# Reading a nanobody interface on a pyruvate kinase alpha/beta domain

Target, a pyruvate kinase alpha/beta domain-containing protein from Gammaproteobacteria (possibly one domain of it): AANHLEGVKAIICLTESGDTPRLMSRIRSHLPIYAFSRHPRTQSRVALFRGVNPIPFDSERIPESELNARAVKELVQRHLVAEGDLVLITKGAGNAQGGTDTLRIVRVGDVVH

Starting binder, a nanobody of 125 residues: QVQLVESGGGSVQAGGSLRLSCAASGSTSRILQMGWFRQAPGKEREGVAALNTVFGRTYYANSVKGRFTVSLDNAKNTVYLQMNSLKPEDTALYYCAAGREYVAGRFKAKDIDYWGQGTQVTVSA

Structure prediction before any mutation:
Amino acid sequence: AANHLEGVKAIICLTESGDTPRLMSRIRSHLPIYAFSRHPRTQSRVALFRGVNPIPFDSERIPESELNARAVKELVQRHLVAEGDLVLITKGAGNAQGGTDTLRIVRVGDVVH
Amino acid sequence: QVQLVESGGGSVQAGGSLRLSCAASGSTSRILQMGWFRQAPGKEREGVAALNTVFGRTYYANSVKGRFTVSLDNAKNTVYLQMNSLKPEDTALYYCAAGREYVAGRFKAKDIDYWGQGTQVTVSA
């Protein structure tokens, strides 16, 4: 069963290296994982992980404070989530050690930072 | 909303062990971090141990590393603190704490959304 993720409809992974989508693909969750990356190599790599859907994301052109909102908007535009849905947003570490720096749950339609 | 109920506190001699439990109830689906703070008389409340609820990465204060272990039973929404090799300086009121966000390597009172009432731990010399 989804432990503390009941009601969550999707997982967003904002990733440079693909480490966070890999970690999330190994938890026991039925939730779709959307791995947002600007790197084609990372997009190709994460497509190999179970349940992970790569999404090209030109994060270089997006202010850091807007990344979460833009990722949620992208899923809405693709009809993958709807107004009122809960989404888990994760960001990975930008270093060689990898890992997840942050976790946050947001509601689609609320102000997202 | 979310209620946190601690249990397992008490008195023990130095070198002994205690296990604290904290059951979470209510709207727990958005809790992403759970753990323990403590406050000794005349001191500031300090984070002791925590983990995230998604994949269990832990945090420990330097003063308790190797002696305390935090764990979570997600099915029961219950976080535990196993305290071994207790010292008189571990005497404090221990609070269960839960947050709706998680940041690696950080466990500060300002990040906590829900607090328990606390359970007393007393370690005699």

All statements about structure and binding here come from computer predictions, not laboratory measurements. Numbering runs sequentially along each chain shown, so it differs from standard antibody schemes.

## The site

The nanobody reaches the target with its three variable loops, CDR1, CDR2 and CDR3. The modelled site combines a strand, target Asp101 to Ile105, with nonpolar residues such as target Leu23, Met24, Leu86 and Leu88, and a loop around target His4 and Glu6. Target Arg104 and Arg107 add positive charge.

In the starting design, CDR1 lies near target His4 and Ile105, CDR2 covers target Met24 and Leu103, and CDR3 runs beside the strand. This design is the first reference; a candidate replaces it only if predicted to bind better.

## CDR2 and its neighbours

Q: What happens with T53A + R57Q in CDR2 and Y102R + V103E in CDR3?

A: The candidate is predicted to weaken binding greatly, and the reference stays. Its model settles on no reliable pose, so new contacts cannot be read. In the reference, binder Thr53 touches target His4, the Arg57 side chain hydrogen-bonds to the backbone of target Thr100, and Tyr102 and Val103 cover target Thr102. Putting charge at 102 and 103 may suit that surface poorly, but the four replacements cannot be separated.

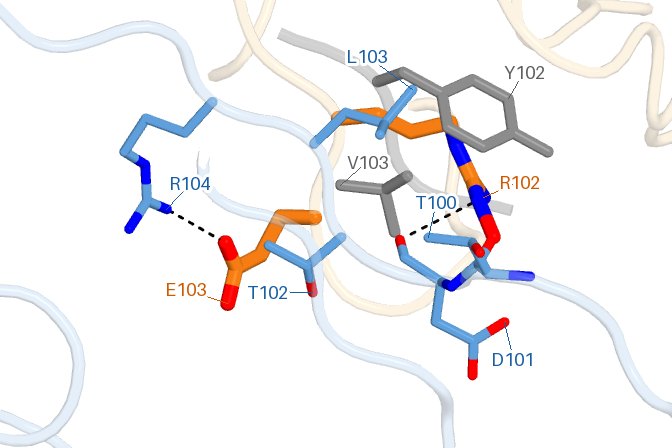
Close-up of Y102R + V103E near target Thr100 to Arg104, with old side chains gray, new ones orange and target residues blue. Here and below, any dashes link polar atoms that lie close in one sampled model; a bond that most other predictions lack is treated as absent in the text.

Q: Can a smaller nonpolar side chain serve in CDR2, as in F55L?

A: This replacement alone is predicted to weaken binding, so Phe55 remains. Binder Phe55 packs against target Leu23, Met24, Thr100 and Leu103. Leu55 instead meets target Leu5 and Ile105, in a shifted pose. The smaller side chain may hold the original placement less firmly.

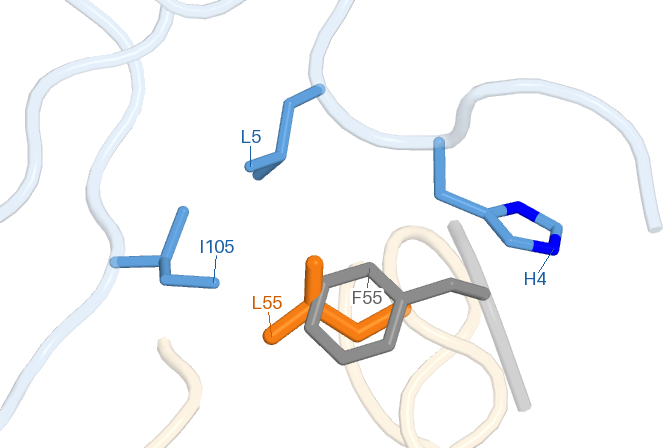
Close-up of F55L near target His4, Leu5 and Ile105, with the old binder laid onto the new pose.

Q: And if F55L is joined by a CDR1 replacement, R30G + F55L?

A: Together they are predicted to strengthen binding, and both carry forward into a new reference. Binder Arg30 had packed on target Leu86 and Ile105 but sat near target Arg107, a like charge. Gly30 forms a backbone-to-backbone hydrogen bond with target His4. Leu55 now keeps target Leu23, Met24 and Thr100, and the Ser29 side chain gains a bond to the backbone of target Glu6. Relief from the like charge is a plausible contribution, though R30G was not tried alone.

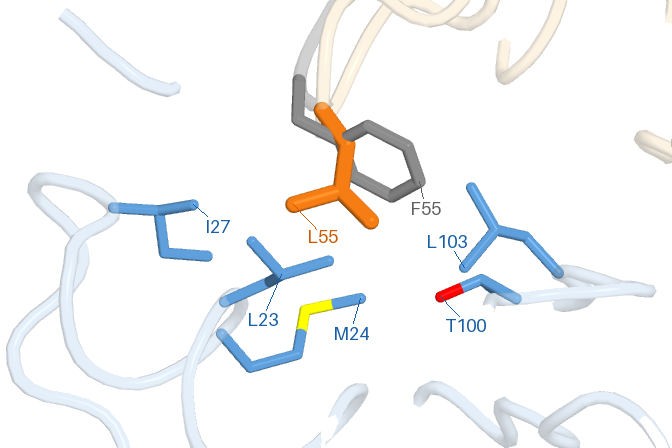
Close-up of F55L near target Leu23, Met24, Ile27, Thr100 and Leu103.

Q: Would N52I, a polar-to-nonpolar replacement in CDR2, help?

A: It is predicted to weaken binding, so Asn52 stays. Binder Asn52 packs on target Leu103, while Ile52 finds no steady partner. Binder Leu55 gains target Leu103 but loses Met24, and binder Tyr102 loses target Thr102. A nonpolar side chain left without a partner may be part of the cost.

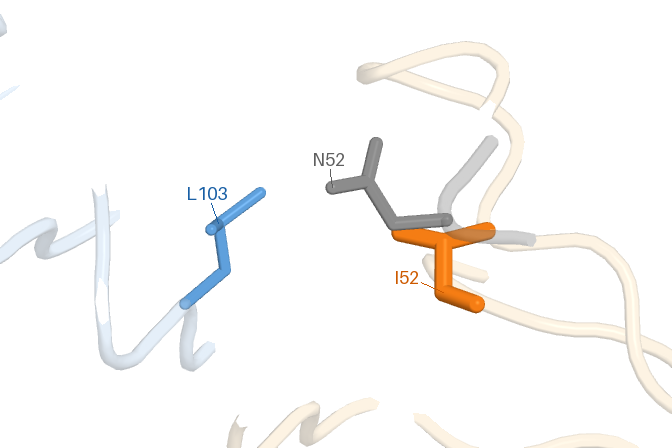
Close-up of N52I near target Leu103.

Q: What does a long, charged side chain do at the same loop's tip, in L55R?

A: Binding is predicted to weaken greatly, and Leu55 is kept. No dependable pose emerges to show where Arg55 goes. Binder Leu55 had rested on target Leu23, Met24 and Thr100, and a positive charge is probably costly to bury in so nonpolar a place.

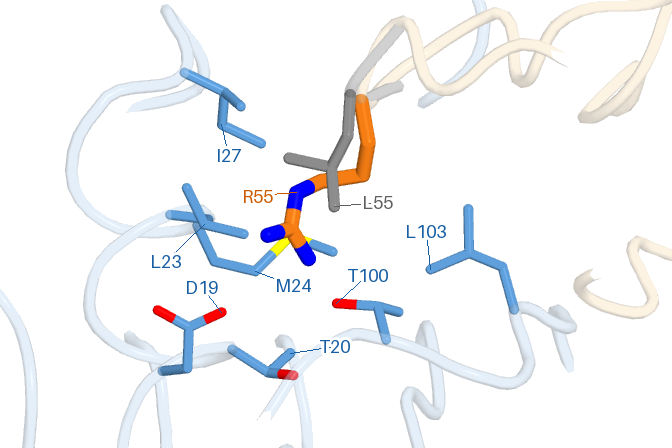
Close-up of L55R, laid onto the reference's pose, near target residues including Leu23, Met24, Ile27 and Leu103.

Q: How does a candidate spread over three loops fare: S29K + T53E + L55I + R100S?

A: Predicted binding is about unchanged, and the reference stands. Binder Lys29 packs on target Glu6 in place of the serine's hydrogen bond, and Glu53 only grazes target His4. Ile55 keeps target Leu23 and gains Leu103, but gives up Met24 and Thr100. Ser100 gains a backbone-to-backbone bond with target Ile105. Elsewhere, binder Gly30, Asn52 and Val54 lose their contacts with target His4, Leu103 and Met24. Gains and losses may roughly cancel.

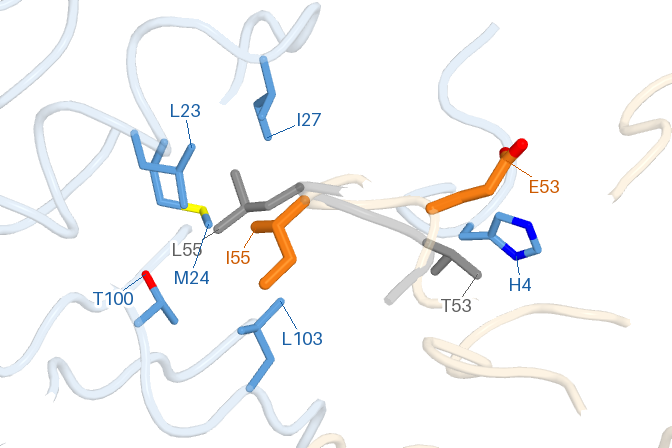
Close-up of L55I + T53E near target His4, Leu23, Met24, Ile27, Thr100 and Leu103.

## CDR1 against the strand

Q: Is an aromatic ring useful in CDR1, as in L32F?

A: It is predicted to weaken binding, so Leu32 remains. Binder Phe32 keeps target Leu88, Leu103, Arg104 and Ile105 and even adds Leu5. Yet binder Asn52 loses target Leu103, and binder Glu101 loses its salt bridge with target Arg104. The bulkier ring may disturb its neighbours.

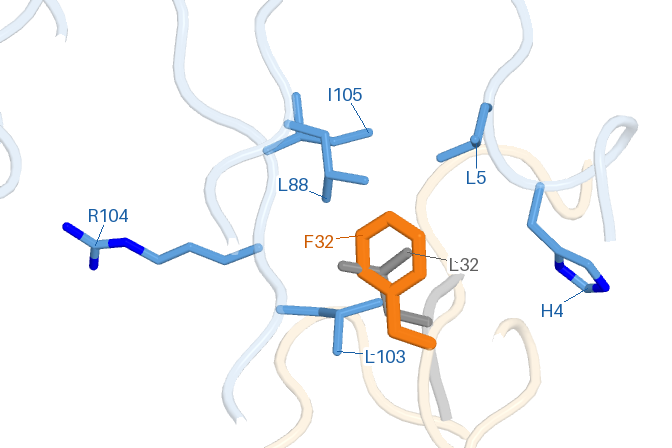
Close-up of L32F near target His4, Leu5, Leu88, Leu103, Arg104 and Ile105.

Q: Does a single added methyl group matter in G30A?

A: It does: binding is predicted to weaken, and Gly30 stays. The backbone bond between binder Gly30 and target His4 disappears, as does the one from binder Ile31's backbone to the same histidine. Ala30 only brushes target Ile105. Even this small side chain may be too large here.

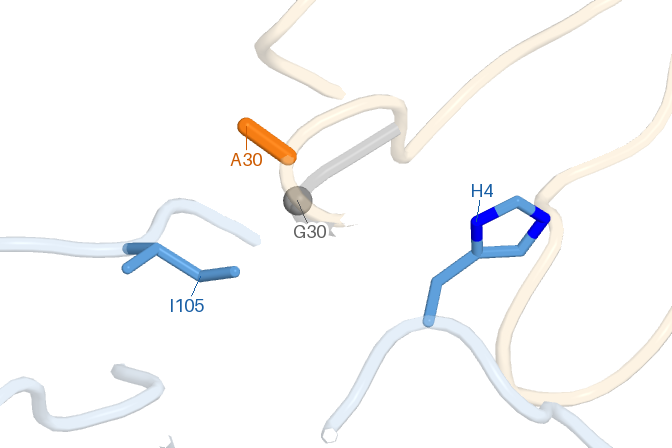
Close-up of G30A near target His4 and Ile105.

## CDR1 and CDR3 together

Q: What follows from T28I + L32I in CDR1 with Y102S + A104K in CDR3?

A: The candidate is predicted to strengthen binding, and all four replacements carry forward. Binder Ile28 loses a backbone bond to target His4, and Ile32 drops target Leu88 while keeping Leu103, Arg104 and Ile105. Ser102 gives up the tyrosine's packing but keeps the backbone bond with target Leu103; Lys104 keeps the alanine's contacts with target Asp101. Binder Leu55 gains target Leu103, and Arg100 gains packing and a backbone bond at target Ile105, while Asn52 and Val103 loosen. The gains at 55 and 100 may outweigh the losses, but no single replacement can take the credit.

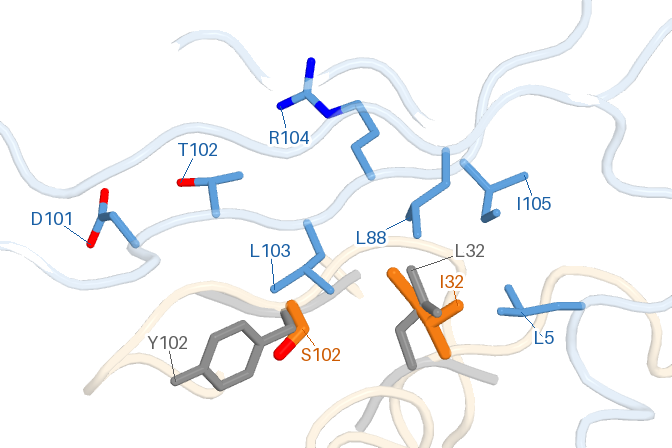
Close-up of L32I + Y102S near target Leu5, Leu88 and Asp101 to Ile105.

Q: With that reference, what does a negative charge do in CDR2, in N52D?

A: It is predicted to weaken binding greatly, so Asn52 is retained. Binder Asn52 was only skimming target Leu103, and Asp52 has no steady contact. The visible losses lie elsewhere: binder Ser29 to target Glu6, Gly30 to target His4, and Arg100's packing on target Ile105. Direct contact at 52 therefore does not explain the result.

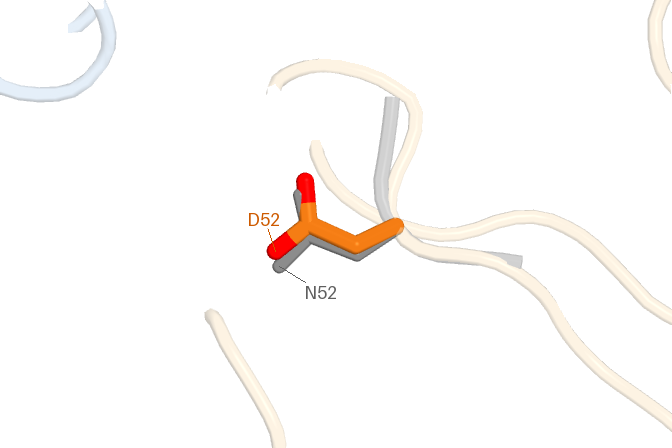
Close-up of N52D with the old binder laid onto the new pose, where no target residue is close enough to be drawn.

Q: Can I28V + G30R + E101D + K104S improve on the reference?

A: Binding is predicted to weaken greatly, and none is adopted. The model gives no trustworthy pose. At stake were binder Gly30's backbone bond with target His4, Glu101's salt bridge with target Arg104 and Lys104's contacts with target Asp101. Arg30 also returns positive charge towards target Arg107, a possible penalty, though the replacements are not isolated.

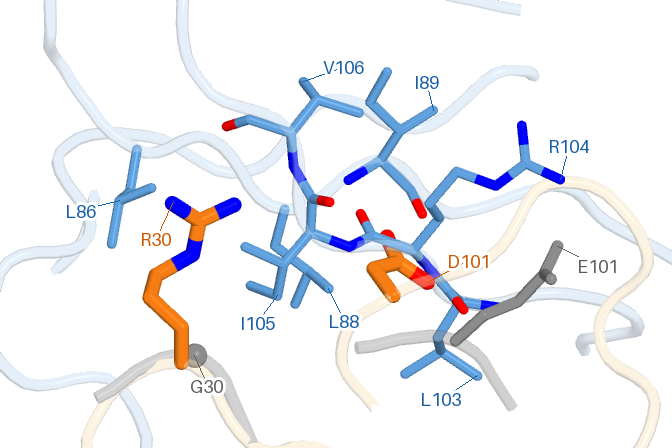
Close-up of E101D + G30R, laid onto the reference's pose, near target residues including Leu86, Arg104 and Ile105.

## CDR3 along the strand

Q: What if the charged partner of target Arg104 becomes nonpolar, in E101L?

A: This replacement is predicted to strengthen binding, and Leu101 carries forward. The salt bridge between binder Glu101 and target Arg104 is gone, yet Leu101 still packs on that arginine. Burying a nonpolar side chain may cost less than burying a charged one, though the contacts alone would not foretell a gain.

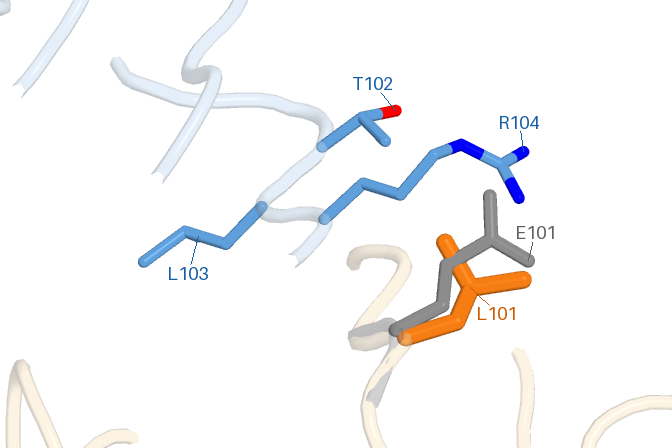
Close-up of E101L near target Thr102, Leu103 and Arg104.

Q: How do S29G in CDR1 and S102K in CDR3 fare together?

A: They are predicted to weaken binding greatly, so both serines stay. Gly29 has no side chain to bond with the backbone of target Glu6, as Ser29 did. Lys102 keeps the backbone bond with target Leu103. Meanwhile binder Leu55 loses target Met24 and Thr100, and Arg57 loses its bond to Thr100. The missing serine bond may contribute, but the pair is not separated.

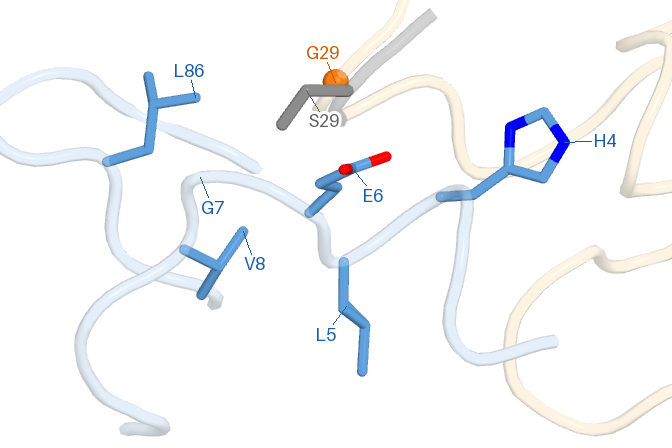
Close-up of S29G near target His4, Leu5, Glu6, Gly7, Val8 and Leu86.

Q: And G30M + K104N?

A: Predicted binding weakens greatly, and the reference is unchanged. With no clear pose, the fate of binder Gly30's bond to target His4 and Lys104's contacts with target Asp101 is unknown. Methionine's bulk at 30 is a possible cause, but asparagine at 104 may share it.

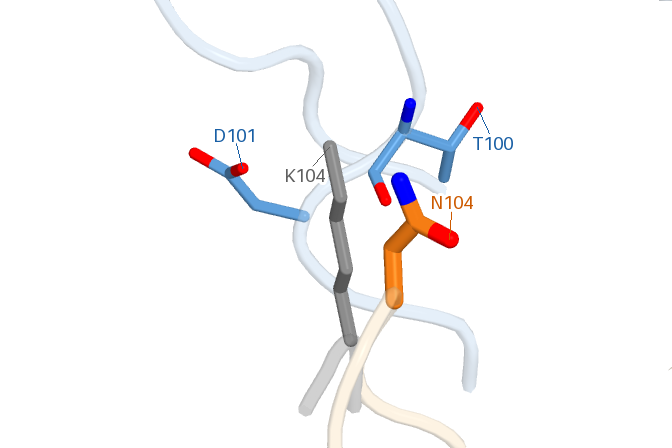
Close-up of K104N near target Thr100 and Asp101.

Q: What do S102Y + K104A, which restore two starting residues, change?

A: Hardly anything: binding is predicted to stay about the same, and the reference is kept. Binder Tyr102 adds packing on target Leu103 to the retained backbone bond, and Ala104 preserves the contacts with target Asp101. Binder Ile32 loses target Arg104, which may offset the added packing.

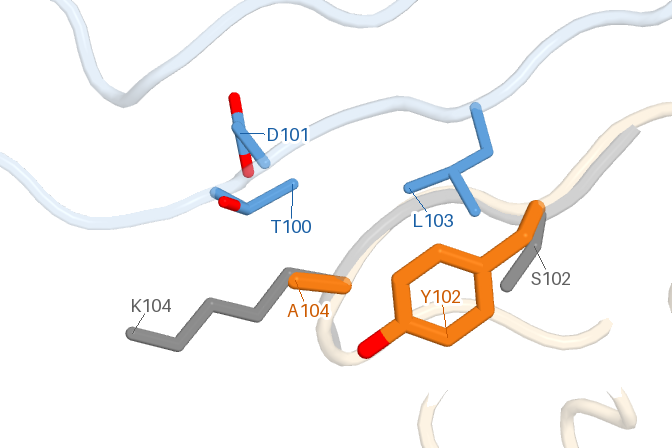
Close-up of S102Y + K104A near target Thr100, Asp101 and Leu103.

## Position 32 revisited

Q: Is the original leucine better after all, in I32L?

A: It is predicted to weaken binding greatly, so Ile32 stays. Binder Leu32 regains target Leu88 and keeps Leu103, Arg104 and Ile105. However, binder Leu55 loses target Leu103 and Arg100 loses its packing on Ile105. The two side chains are equal in size but differ in shape, which may affect how the neighbours settle.

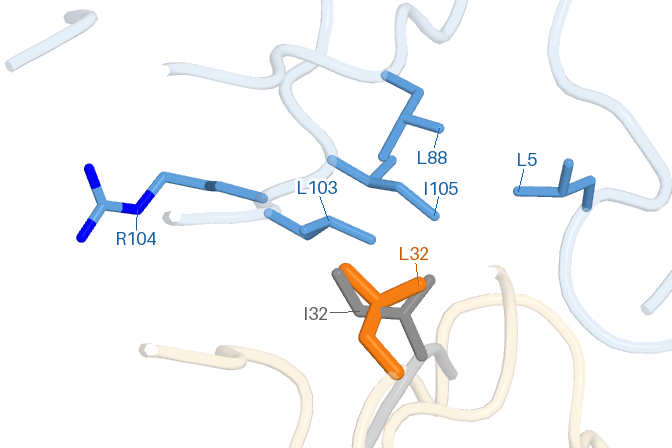
Close-up of I32L near target Leu5, Leu88, Leu103, Arg104 and Ile105.

Q: Does the aromatic ring do better against this reference, in I32F?

A: No, binding is again predicted to weaken, this time greatly. Binder Phe32 adds target His4, Leu5 and Leu88, and binder Ile28 and Val54 gain contacts too. But Arg100 loses both its backbone bond and its packing at target Ile105. The ring's size may push CDR3 out of place.

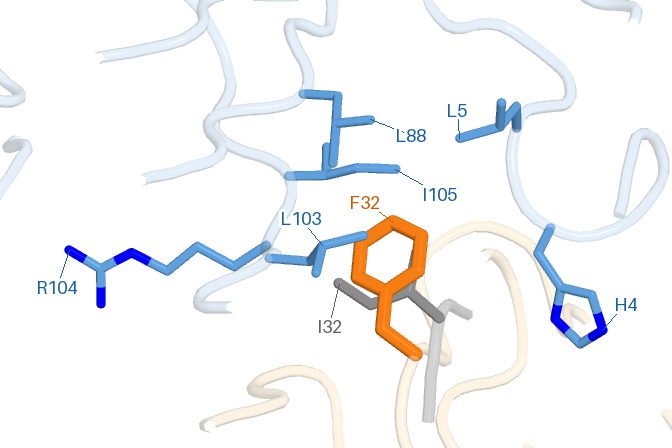
Close-up of I32F near target His4, Leu5, Leu88, Leu103, Arg104 and Ile105.

## The tip of CDR1 and the edge of CDR3

Q: What comes of larger side chains in CDR1, S29F + G30K?

A: Binding is predicted to weaken greatly, and neither is adopted. Binder Phe29 packs on target Gly7 and Leu86 but loses the serine's bond to target Glu6. Lys30 loses the backbone bond with target His4 and lies near target Arg107, where like charges should repel.

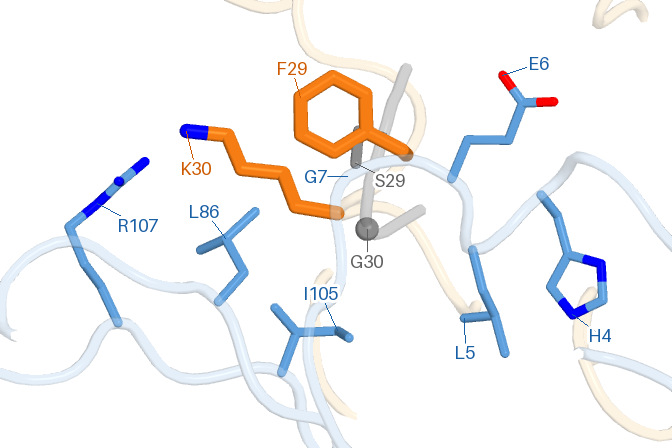
Close-up of S29F + G30K near target residues including His4, Glu6, Leu86 and Arg107.

Q: Does one extra carbon in CDR3 matter, in V103I?

A: Predicted binding is about unchanged, so Val103 is kept. Both side chains sit only loosely beside target Asp101 and Thr102, so a small increase in size has little to act on.

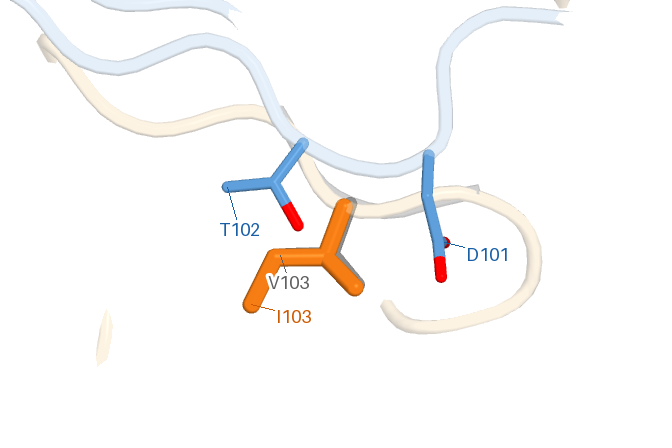
Close-up of V103I near target Asp101 and Thr102.

## What this target wants from a binder

The overall best is the reference that took in E101L. It carries T28I + R30G + L32I + F55L + E101L + Y102S + A104K and is predicted to bind far better than the start.

Final design: QVQLVESGGGSVQAGGSLRLSCAASGSISGIIQMGWFRQAPGKEREGVAALNTVLGRTYYANSVKGRFTVSLDNAKNTVYLQMNSLKPEDTALYYCAAGRLSVKGRFKAKDIDYWGQGTQVTVSA

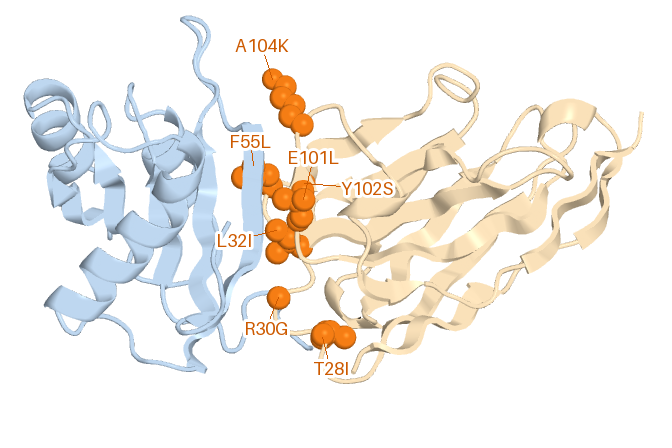
The whole final complex, with the target pale blue, the binder pale orange and the side chains that differ from the start as orange spheres.

The predictions favor a compact CDR1 tip. Binder position 30 wants glycine, which bonds through its backbone to target His4: alanine alone weakens predicted binding, and candidates with arginine, lysine or methionine there do worse still, though each had companions. Serine at 29 suits the backbone of target Glu6; lysine was tolerated in one group, while glycine and phenylalanine appeared only in poor pairs.

Position 32 favors isoleucine against target Leu103 to Ile105. In the later reference, both leucine and phenylalanine lose ground despite touching more of the target, so more contact is not always better.

Position 55 needs a nonpolar side chain beside target Met24, Thr100 and Leu103. Leucine works once Gly30 is present, isoleucine looks tolerable within a group, and arginine should be avoided. Asparagine at 52 is best left alone, since both isoleucine and aspartate are predicted to hurt.

In CDR3, leucine at 101 is favored over glutamate against target Arg104, and 103 accepts valine or isoleucine. The backbone bonds to target Asp101 and Leu103 recur with different side chains at 104 and 102, whose own preferences remain unresolved, as do those at 28, 53, 57 and 100, changed only in groups.